The target is an HTH araC/xylS-type domain-containing protein from Hydrocarboniphaga effusa.

Target sequence: MNRLDGDPGASVAASRRASGTSLRMLEARAFIEAHFTHPITPTRIARHVGLATPLLNREFQRAFGESPRQVLMNCRMRAAHDRLADGTPTTEVALQVGYHSDRTFAADYRKWLSAAQ

Starting nanobody, numbered sequentially like the target: QVQLQESGGGLVQAGGSLRLSCAASGTIFDVYVDGWYRQAPGKQREWVAGINDFGNTRYADFVKGRFTISRDNAKNTVFLQMNSLKPEDTAVYYCNRLDLRGPSGRLPWGKGTQVTVSS

Structure prediction before any mutation:
């Protein structure tokens, strides 16, 4: 008689690895969310959490299903969306959310809007 | 807390130049944008130019290369160099600072500095 065993050992081991990585990844995400208006890079984020950049990129994707750059863009675009809704001019909003180019901002914003479903 | 004071306005002929100053005093913000705004009689205040805490700058379309915003961090002062002035630039000019991360947001508006461009 075989008991289907959810393999608690494997599940616990996966949880431990994810938890350890998740703590640094939660710190990395919090750093992005606190500094999204600044020109932060994956290297700067990796330095913040004490990881090599390739390791940050890989583990961040695994933890969140998104790259650090994608999370940064989403933070910027959510903030931009709210400020545009308040009537703030597009060029002023681009500056506020860390863009140096209106053209790049507009392109990224249109892309972000269309990706909502 | 942080207080901003505008100066440098005046009367100038069309085609002339002025340099506005915005002196900041008080607590330093980590993440912020400084801006120049203007308000002509009977009109809403409109954004002219901005500079963020790491030096990136943007301008309203009507500026068309005539104005330059800059900052002297040592003096905690923001400037607006206005060249090729037109009668349409006549307004009270204000500077302001917006905290981008906190709930406090925009500082109170000052008295501004009058710019008058005669034709």
């Amino acid at each position: 008689m075989n008991r289907l065993d959810g393999d608690p050992g494997a599940s616990v081991a996966a949880s431990r690895r994810a938890s350890g990585t998740s703590l640094r990844m939660l710190e990395a995400r919090a750093f992005i969310e606190a500094h999204f208006t600044h020109p932060i890079t994956p290297t700067r984020i990796a330095r913040h959490v004490g990881l090599a950049t390739p390791l940050l990129n890989r583990e961040f994707q695994r933890a969140f299903g998104e790259s650090p750059r994608q999370v940064l863009m989403n933070c910027r675009m959510r903030a931009a969306h709210d400020r545009l809704a308040d009537g703030t001019p597009t060029t002023e909003v681009a500056l506020q959310v860390g863009y140096h180019s209106d053209r790049t901002f507009a392109a990224d914003y249109r892309k972000w809007l269309s990706a909502a479903q | 807390q942080v207080q901003l004071q505008e100066s440098g306005g005046g009367l100038v002929q069309a085609g002339g130049s002025l340099r506005l100053s915005c002196a900041a005093s008080g607590t330093i913000f980590d993440v912020y944008v400084d801006g120049w705004y203007r308000q002509a009689p009977g009109k809403q205040r409109e954004w002219v130019a901005g500079i963020n805490d790491f030096g990136n700058t943007r301008y309203a379309d009507f500026v068309k290369g005539r104005f330059t915003i800059s900052r002297d961090n040592a003096k905690n002062t923001v400037f607006l160099q206005m060249n090729s002035l037109k009668p349409e630039d006549t307004a009270v000019y204000y500077c302001n600072r917006l905290d981008l991360r906190g709930p406090s947001g925009r500082l109170p508006w000052g008295k501004g500095t009058q710019v008058t461009v005669s034709s």

All structures and effects on binding described here are computed predictions, not measurements.

## Variant 1

Mutating binder asparagine 56 to valine, in CDR2, is predicted to be severely damaging. Asn56 packs against target Leu95 and His100 and hydrogen-bonds to the Tyr99 backbone. Valine cannot form that bond, which may matter in this starting sequence, but the variant has no reliable pose to examine.

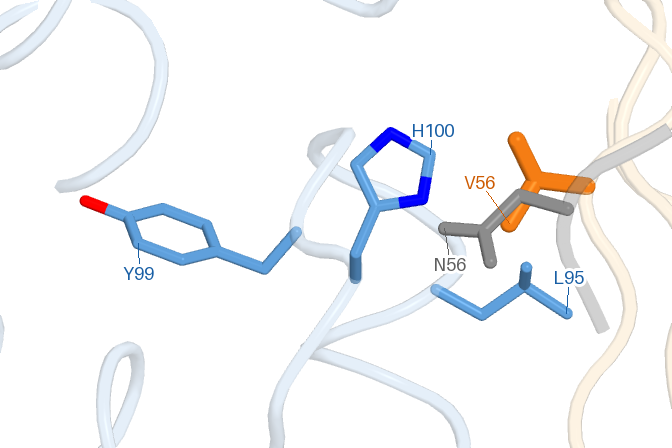
Asparagine 56 to valine near target Leu95, Tyr99 and His100, with the old side chain gray, the new one orange and target residues blue. Dashes in these pictures mark polar contacts in a single prediction; the text goes by what most predictions agree on, which may be fewer bonds.

## Variant 2

Changing arginine 101 to lysine in CDR3 ranks worse and leaves the complex uncertain. Arg101 only grazes target Ala34 and His35, and lysine keeps its charge, so the contacts do not explain the decline.

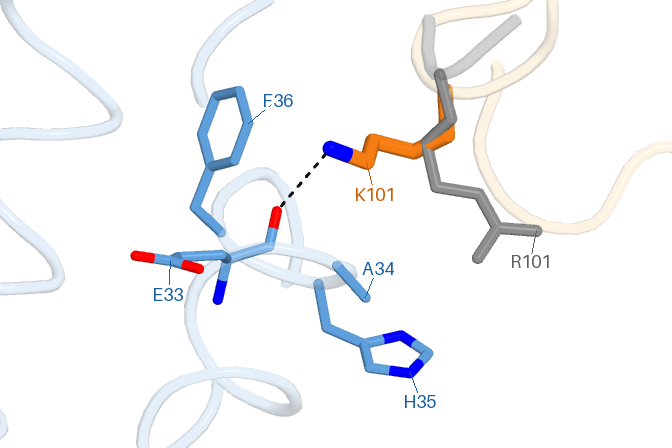
Arginine 101 to lysine near target Ala34 and His35.

## Variant 3

With valine 33 mutated to methionine in CDR1, predicted affinity decreases sharply. Val33 rests against Leu95 and Gln96 on a target helix. No dependable pose emerges, possibly because the longer methionine crowds a space suited to a compact side chain.

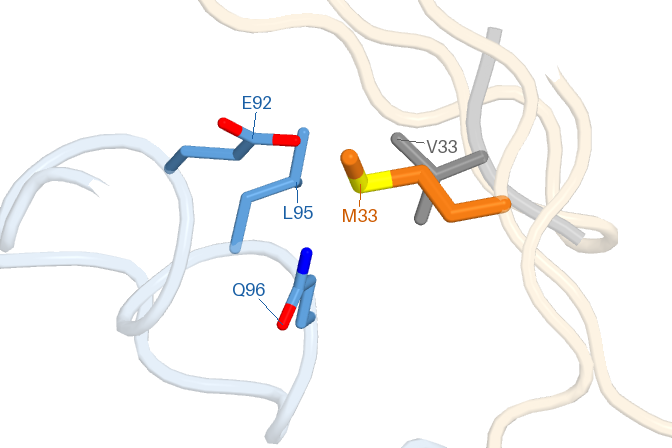
Valine 33 to methionine near target Glu92, Leu95 and Gln96.

## Variant 4

Phenylalanine 54 to methionine, in CDR2, is computed to be unfavorable. The phenyl ring lies against His38 and Pro39 in a target loop. Methionine is hydrophobic but lacks a flat face for these rings, which may be why the binder can no longer be placed with confidence.

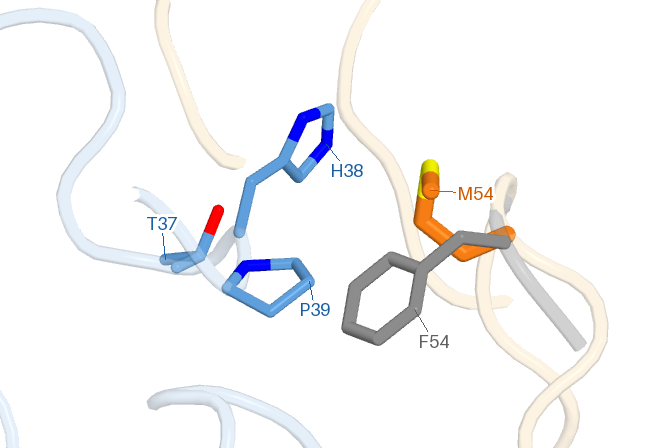
Phenylalanine 54 to methionine near target His38 and Pro39.

## Variant 5

Replacing arginine 58 with proline in CDR2 ranks far worse, with no reliable pose. Arg58 packs against target Thr91, Leu95 and His100, hydrogen-bonds to the His100 backbone and forms a salt bridge with Asp102. Proline probably lacks the reach to cover this surface and may distort the binder's strand.

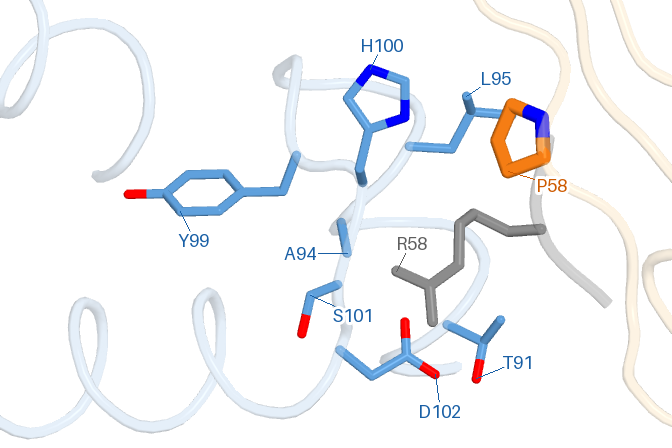
Arginine 58 to proline near target Thr91, Leu95, His100 and Asp102.

## Variant 6

Mutation of phenylalanine 54 to glutamate is predicted to be damaging. The binding arrangement becomes uncertain, and a charged carboxylate is presumably a poor substitute for the ring lying against target His38 and Pro39.

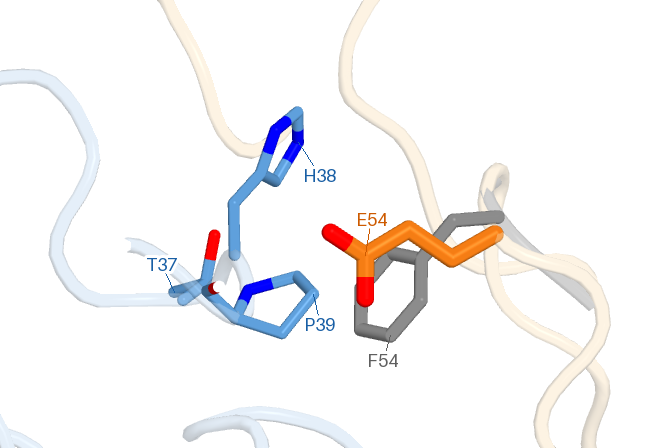
Phenylalanine 54 to glutamate, overlaid on the earlier design's pose, near target His38 and Pro39.

## Variant 7

Arginine 101 to alanine is predicted to be tolerated, ranking about level with the starting design, which remains the current lead. The marginal contact with target Ala34 and His35 gives way to no consistent contact. Arg101 thus appears dispensable, leaving the lysine result unexplained.

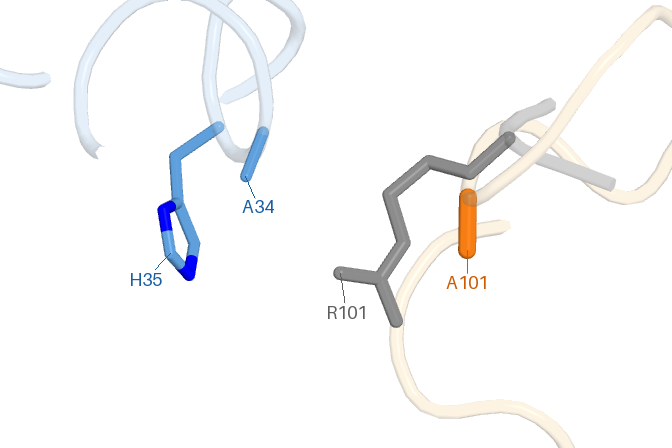
Arginine 101 to alanine near target Ala34 and His35.

## Variant 8

When valine 31 is changed to glutamate in CDR1, predicted affinity increases. Val31 simply packs against target His38, whereas Glu31 keeps that packing and hydrogen-bonds to His35, Thr37 and His38. A carboxylate can accept bonds from histidine and threonine side chains, which likely explains the gain. This variant becomes the current lead.

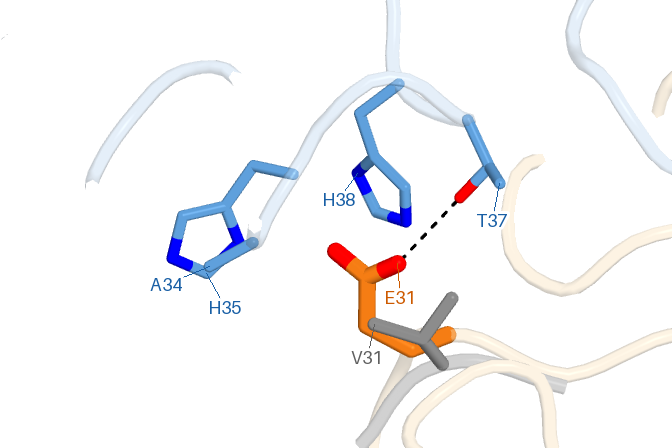
Valine 31 to glutamate near target His35, Thr37 and His38.

## Variant 9

On the Glu31 lead, phenylalanine 54 to leucine is computed to be strongly unfavorable. The pose shifts, and Leu54 meets target Arg17 instead of His38 and Pro39. Binder Arg58 also loses its packing on His100 and the hydrogen bonds it makes in the current lead to the Tyr99 and His100 backbones. The aromatic ring therefore seems to help position the whole binder.

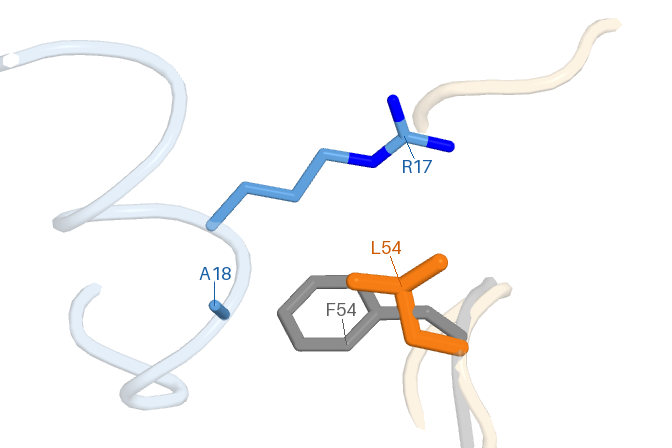
Phenylalanine 54 to leucine, with the old binder overlaid on the new pose, near target Arg17 and Ala18.

## Variant 10

Asparagine 56 to valine, this time alongside Glu31, is predicted to be advantageous and is carried forward. In the preceding lead, Asn56 hydrogen-bonds to target His100, while Val56 packs against both Leu95 and His100. This nonpolar contact apparently outweighs the loss of that bond and of those from binder Glu31 to His38 and binder Arg58 to the Tyr99 backbone.

The same mutation ranks far worse in variant 1, which differs only at position 31. Glu31 may steady the complex enough for Asn56 to be exchanged, although the contacts do not establish this.

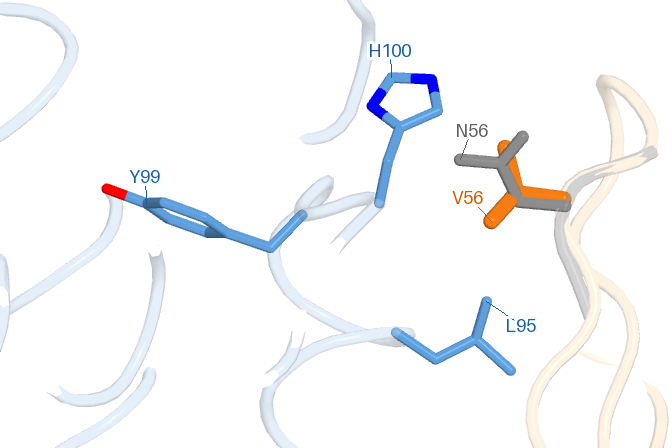
Asparagine 56 to valine near target Leu95, Tyr99 and His100.

## Variant 11

Substituting phenylalanine 54 with arginine ranks far below the current lead, and no trustworthy pose is found. A flexible, positively charged side chain seems unable to reproduce the ring's fit against target His38 and Pro39.

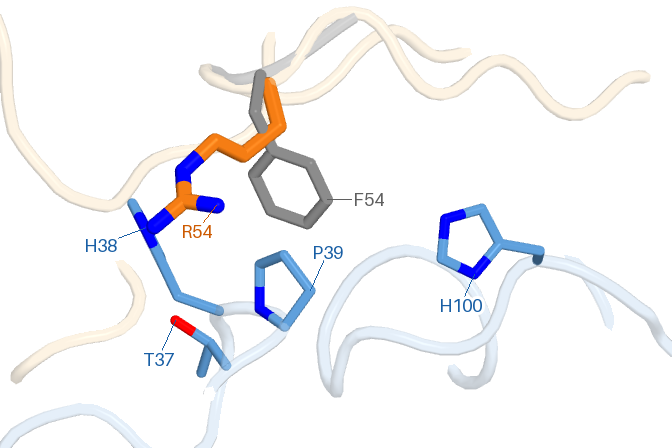
Phenylalanine 54 to arginine, overlaid on the earlier design's pose, near target His38 and Pro39.

## Variant 12

Aspartate 53 to threonine, in CDR2, causes a large decrease in predicted affinity. Asp53 hydrogen-bonds to target His38, which Thr53 only brushes. Binder Glu31 gains packing against His35 but loses its bond to Thr37, and the salt bridge from binder Arg106 to target Glu92 disappears. The Asp53 bond may thus support contacts well beyond its own position.

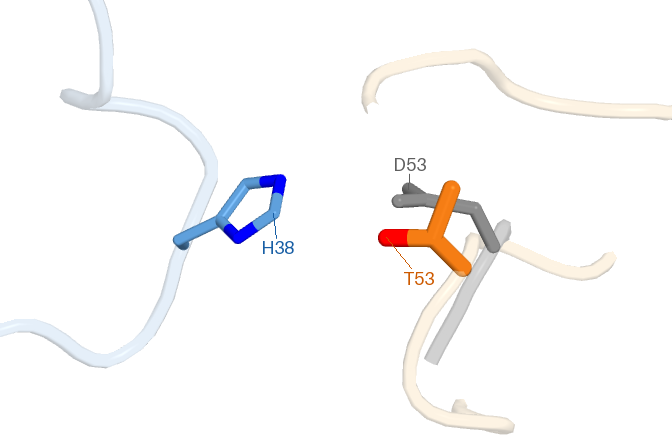
Aspartate 53 to threonine near target His38.

## Variant 13

Changing isoleucine 51 to leucine in CDR2 is computed to be neutral. Both isomers make only glancing contact with target Leu95. Binder Arg101 now packs against target Ala34 and hydrogen-bonds to its backbone, but the ranking does not benefit and the current lead keeps Ile51.

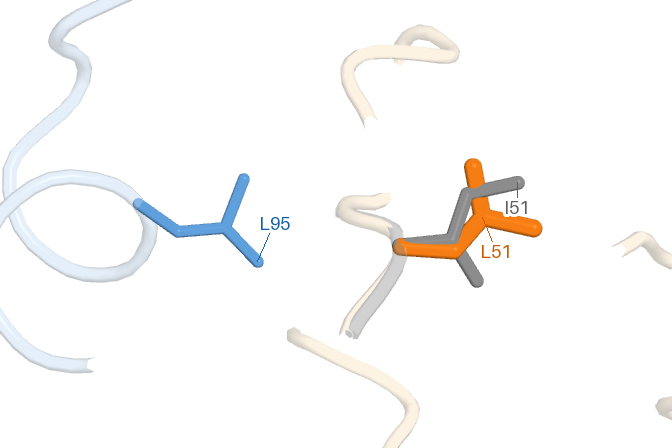
Isoleucine 51 to leucine near target Leu95.

## Variant 14

Mutating aspartate 53 to glutamate is predicted to be highly damaging and yields no well-defined complex. The charge is preserved, but the extra methylene may carry the carboxylate out of position for target His38. Together with the threonine result, this suggests that both length and chemistry matter.

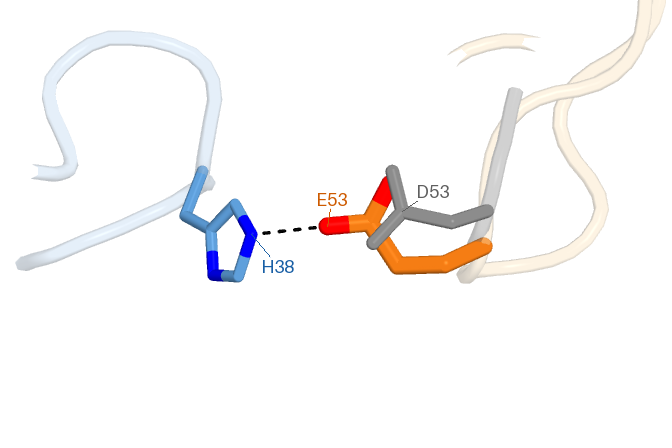
Aspartate 53 to glutamate near target His38.

## Variant 15

Phenylalanine 54 to valine ranks far worse, without a reliable pose. Valine is probably too small to span target His38 and Pro39. As with methionine and leucine, hydrophobicity alone appears insufficient.

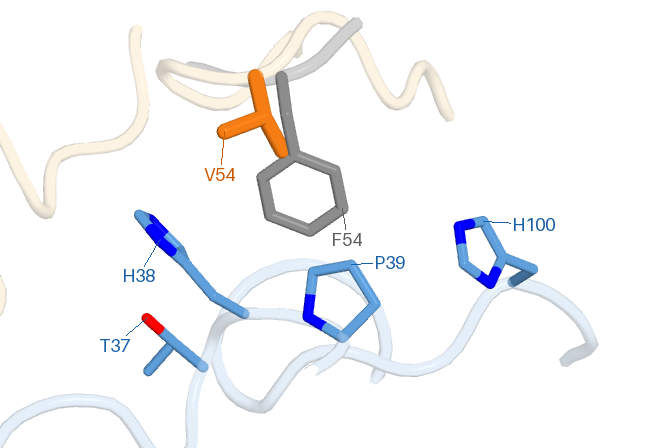
Phenylalanine 54 to valine near target His38 and Pro39.

## Variant 16

Replacing asparagine 52 with glutamate in CDR2 is computed to be very unfavorable. Asn52 packs against target Leu95, and the variant cannot be placed confidently. A longer, charged side chain may be difficult to bury beside that leucine.

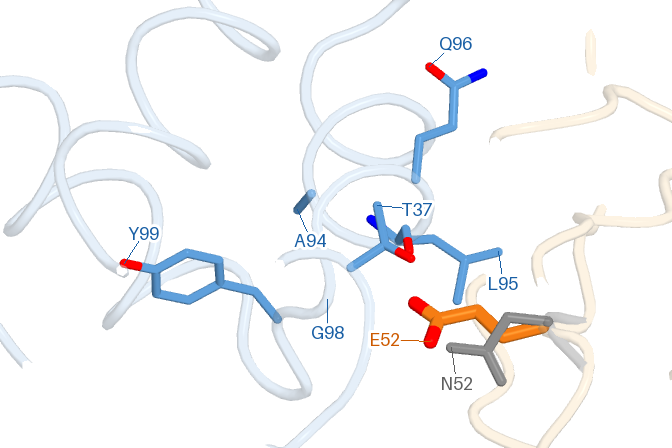
Asparagine 52 to glutamate, overlaid on the earlier design's pose, near target Leu95 and Gln96.

## Variant 17

With leucine 98 changed to tyrosine in CDR3, predicted affinity decreases steeply. Leu98 packs against target Gln96, and Tyr98 retains that contact while also reaching Arg83. The contacts do not account for the drop, though the bulkier ring may fit poorly.

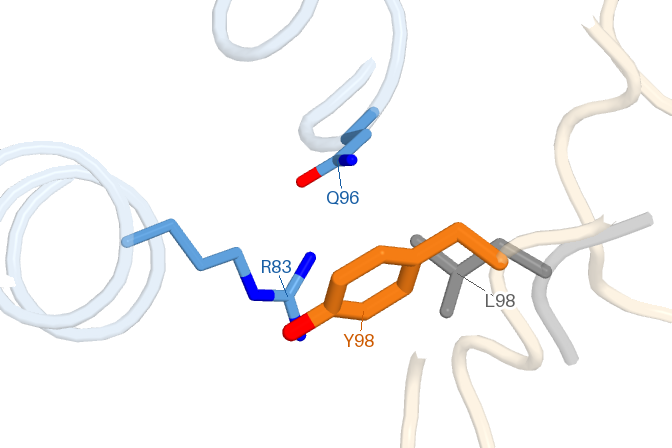
Leucine 98 to tyrosine near target Arg83 and Gln96.

## Variant 18

Arginine 58 to methionine is predicted to be strongly advantageous, and the variant becomes the current lead. Met58 gives up the salt bridge with target Asp102 but keeps the packing against Thr91, Leu95 and His100 and extends it to Ala94, Ser101 and Asp102. A flexible, uncharged chain seems to fill this space between helix and loop better than arginine, with no charge to strip of water. The earlier proline result therefore more likely reflects shape or backbone strain than lost charge.

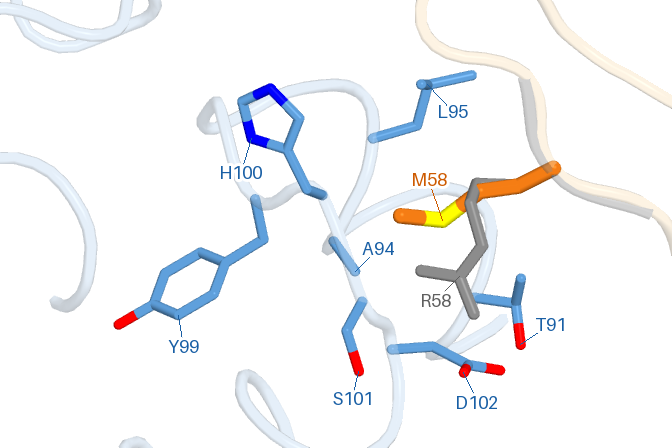
Arginine 58 to methionine near target Thr91, Ala94, Leu95, His100, Ser101 and Asp102.

## Variant 19

Mutating tyrosine 59 to asparagine in CDR2 leaves predicted affinity about unchanged, and the mutation is not retained. Either residue makes minimal contact with target Thr91. Binder Asp61 comes close to the like-charged target Asp102, with no evident net cost.

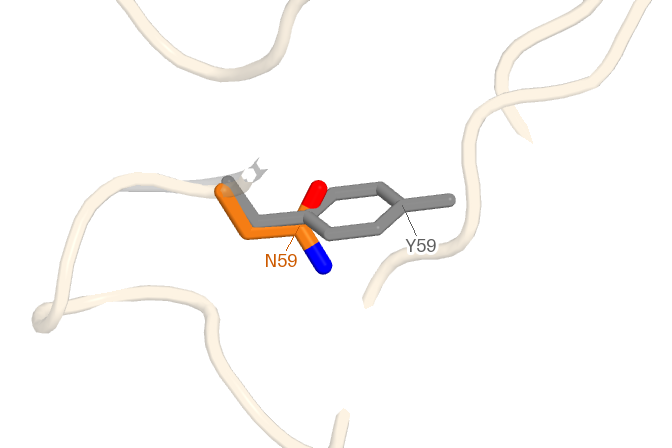
Tyrosine 59 to asparagine, with no target residue close enough to be drawn.

## Final design

The best design is variant 18, which combines valine 31 to glutamate, asparagine 56 to valine and arginine 58 to methionine. It ranks far better than the starting nanobody, and its interface is predicted with confidence.

Final sequence: QVQLQESGGGLVQAGGSLRLSCAASGTIFDEYVDGWYRQAPGKQREWVAGINDFGVTMYADFVKGRFTISRDNAKNTVFLQMNSLKPEDTAVYYCNRLDLRGPSGRLPWGKGTQVTVSS

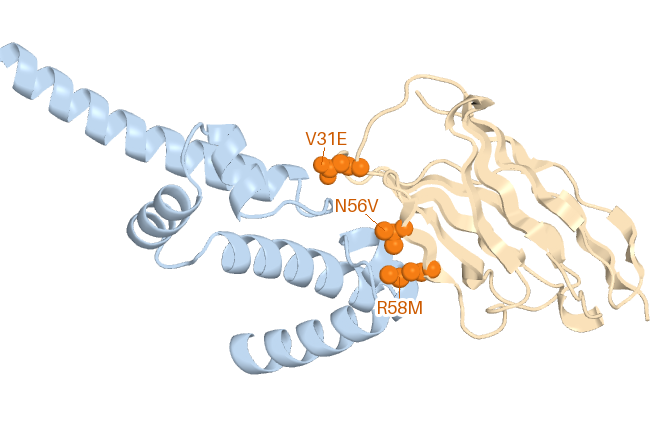
The final complex, with the target pale blue, the binder pale orange and the side chains that differ from the start shown as orange spheres.

## What the predictions favor

At the target patch running from His35 to Pro39, the predictions favor binder carboxylates beside an aromatic ring. In the final design, Glu31 hydrogen-bonds to His35 and packs against His35 and His38, Asp53 hydrogen-bonds to His38, and Phe54 lies against His38 and Pro39. Every replacement tried at positions 53 and 54 ranks worse, although no other aromatic residue is tested.

Around target Leu95 and the adjoining His100 loop, they favor uncharged side chains of well-matched size: compact Val33 and Asn52, the longer Met58, and Val56 when Glu31 is present. Binder Leu98 packs against target Gln96. Target Glu92 is held by a hydrogen bond from Tyr37, a salt bridge from Arg106 and packing from Trp47, while binder Leu100 rests on target Thr37; these four binder positions are untested.

The predictions argue against added bulk at binder positions 33 and 98, glutamate at 52, threonine or glutamate at 53, nonaromatic residues at 54 and proline at 58. The peripheral positions 51, 59 and 101 accept some substitutions without predicted benefit, though lysine at 101 is disfavored.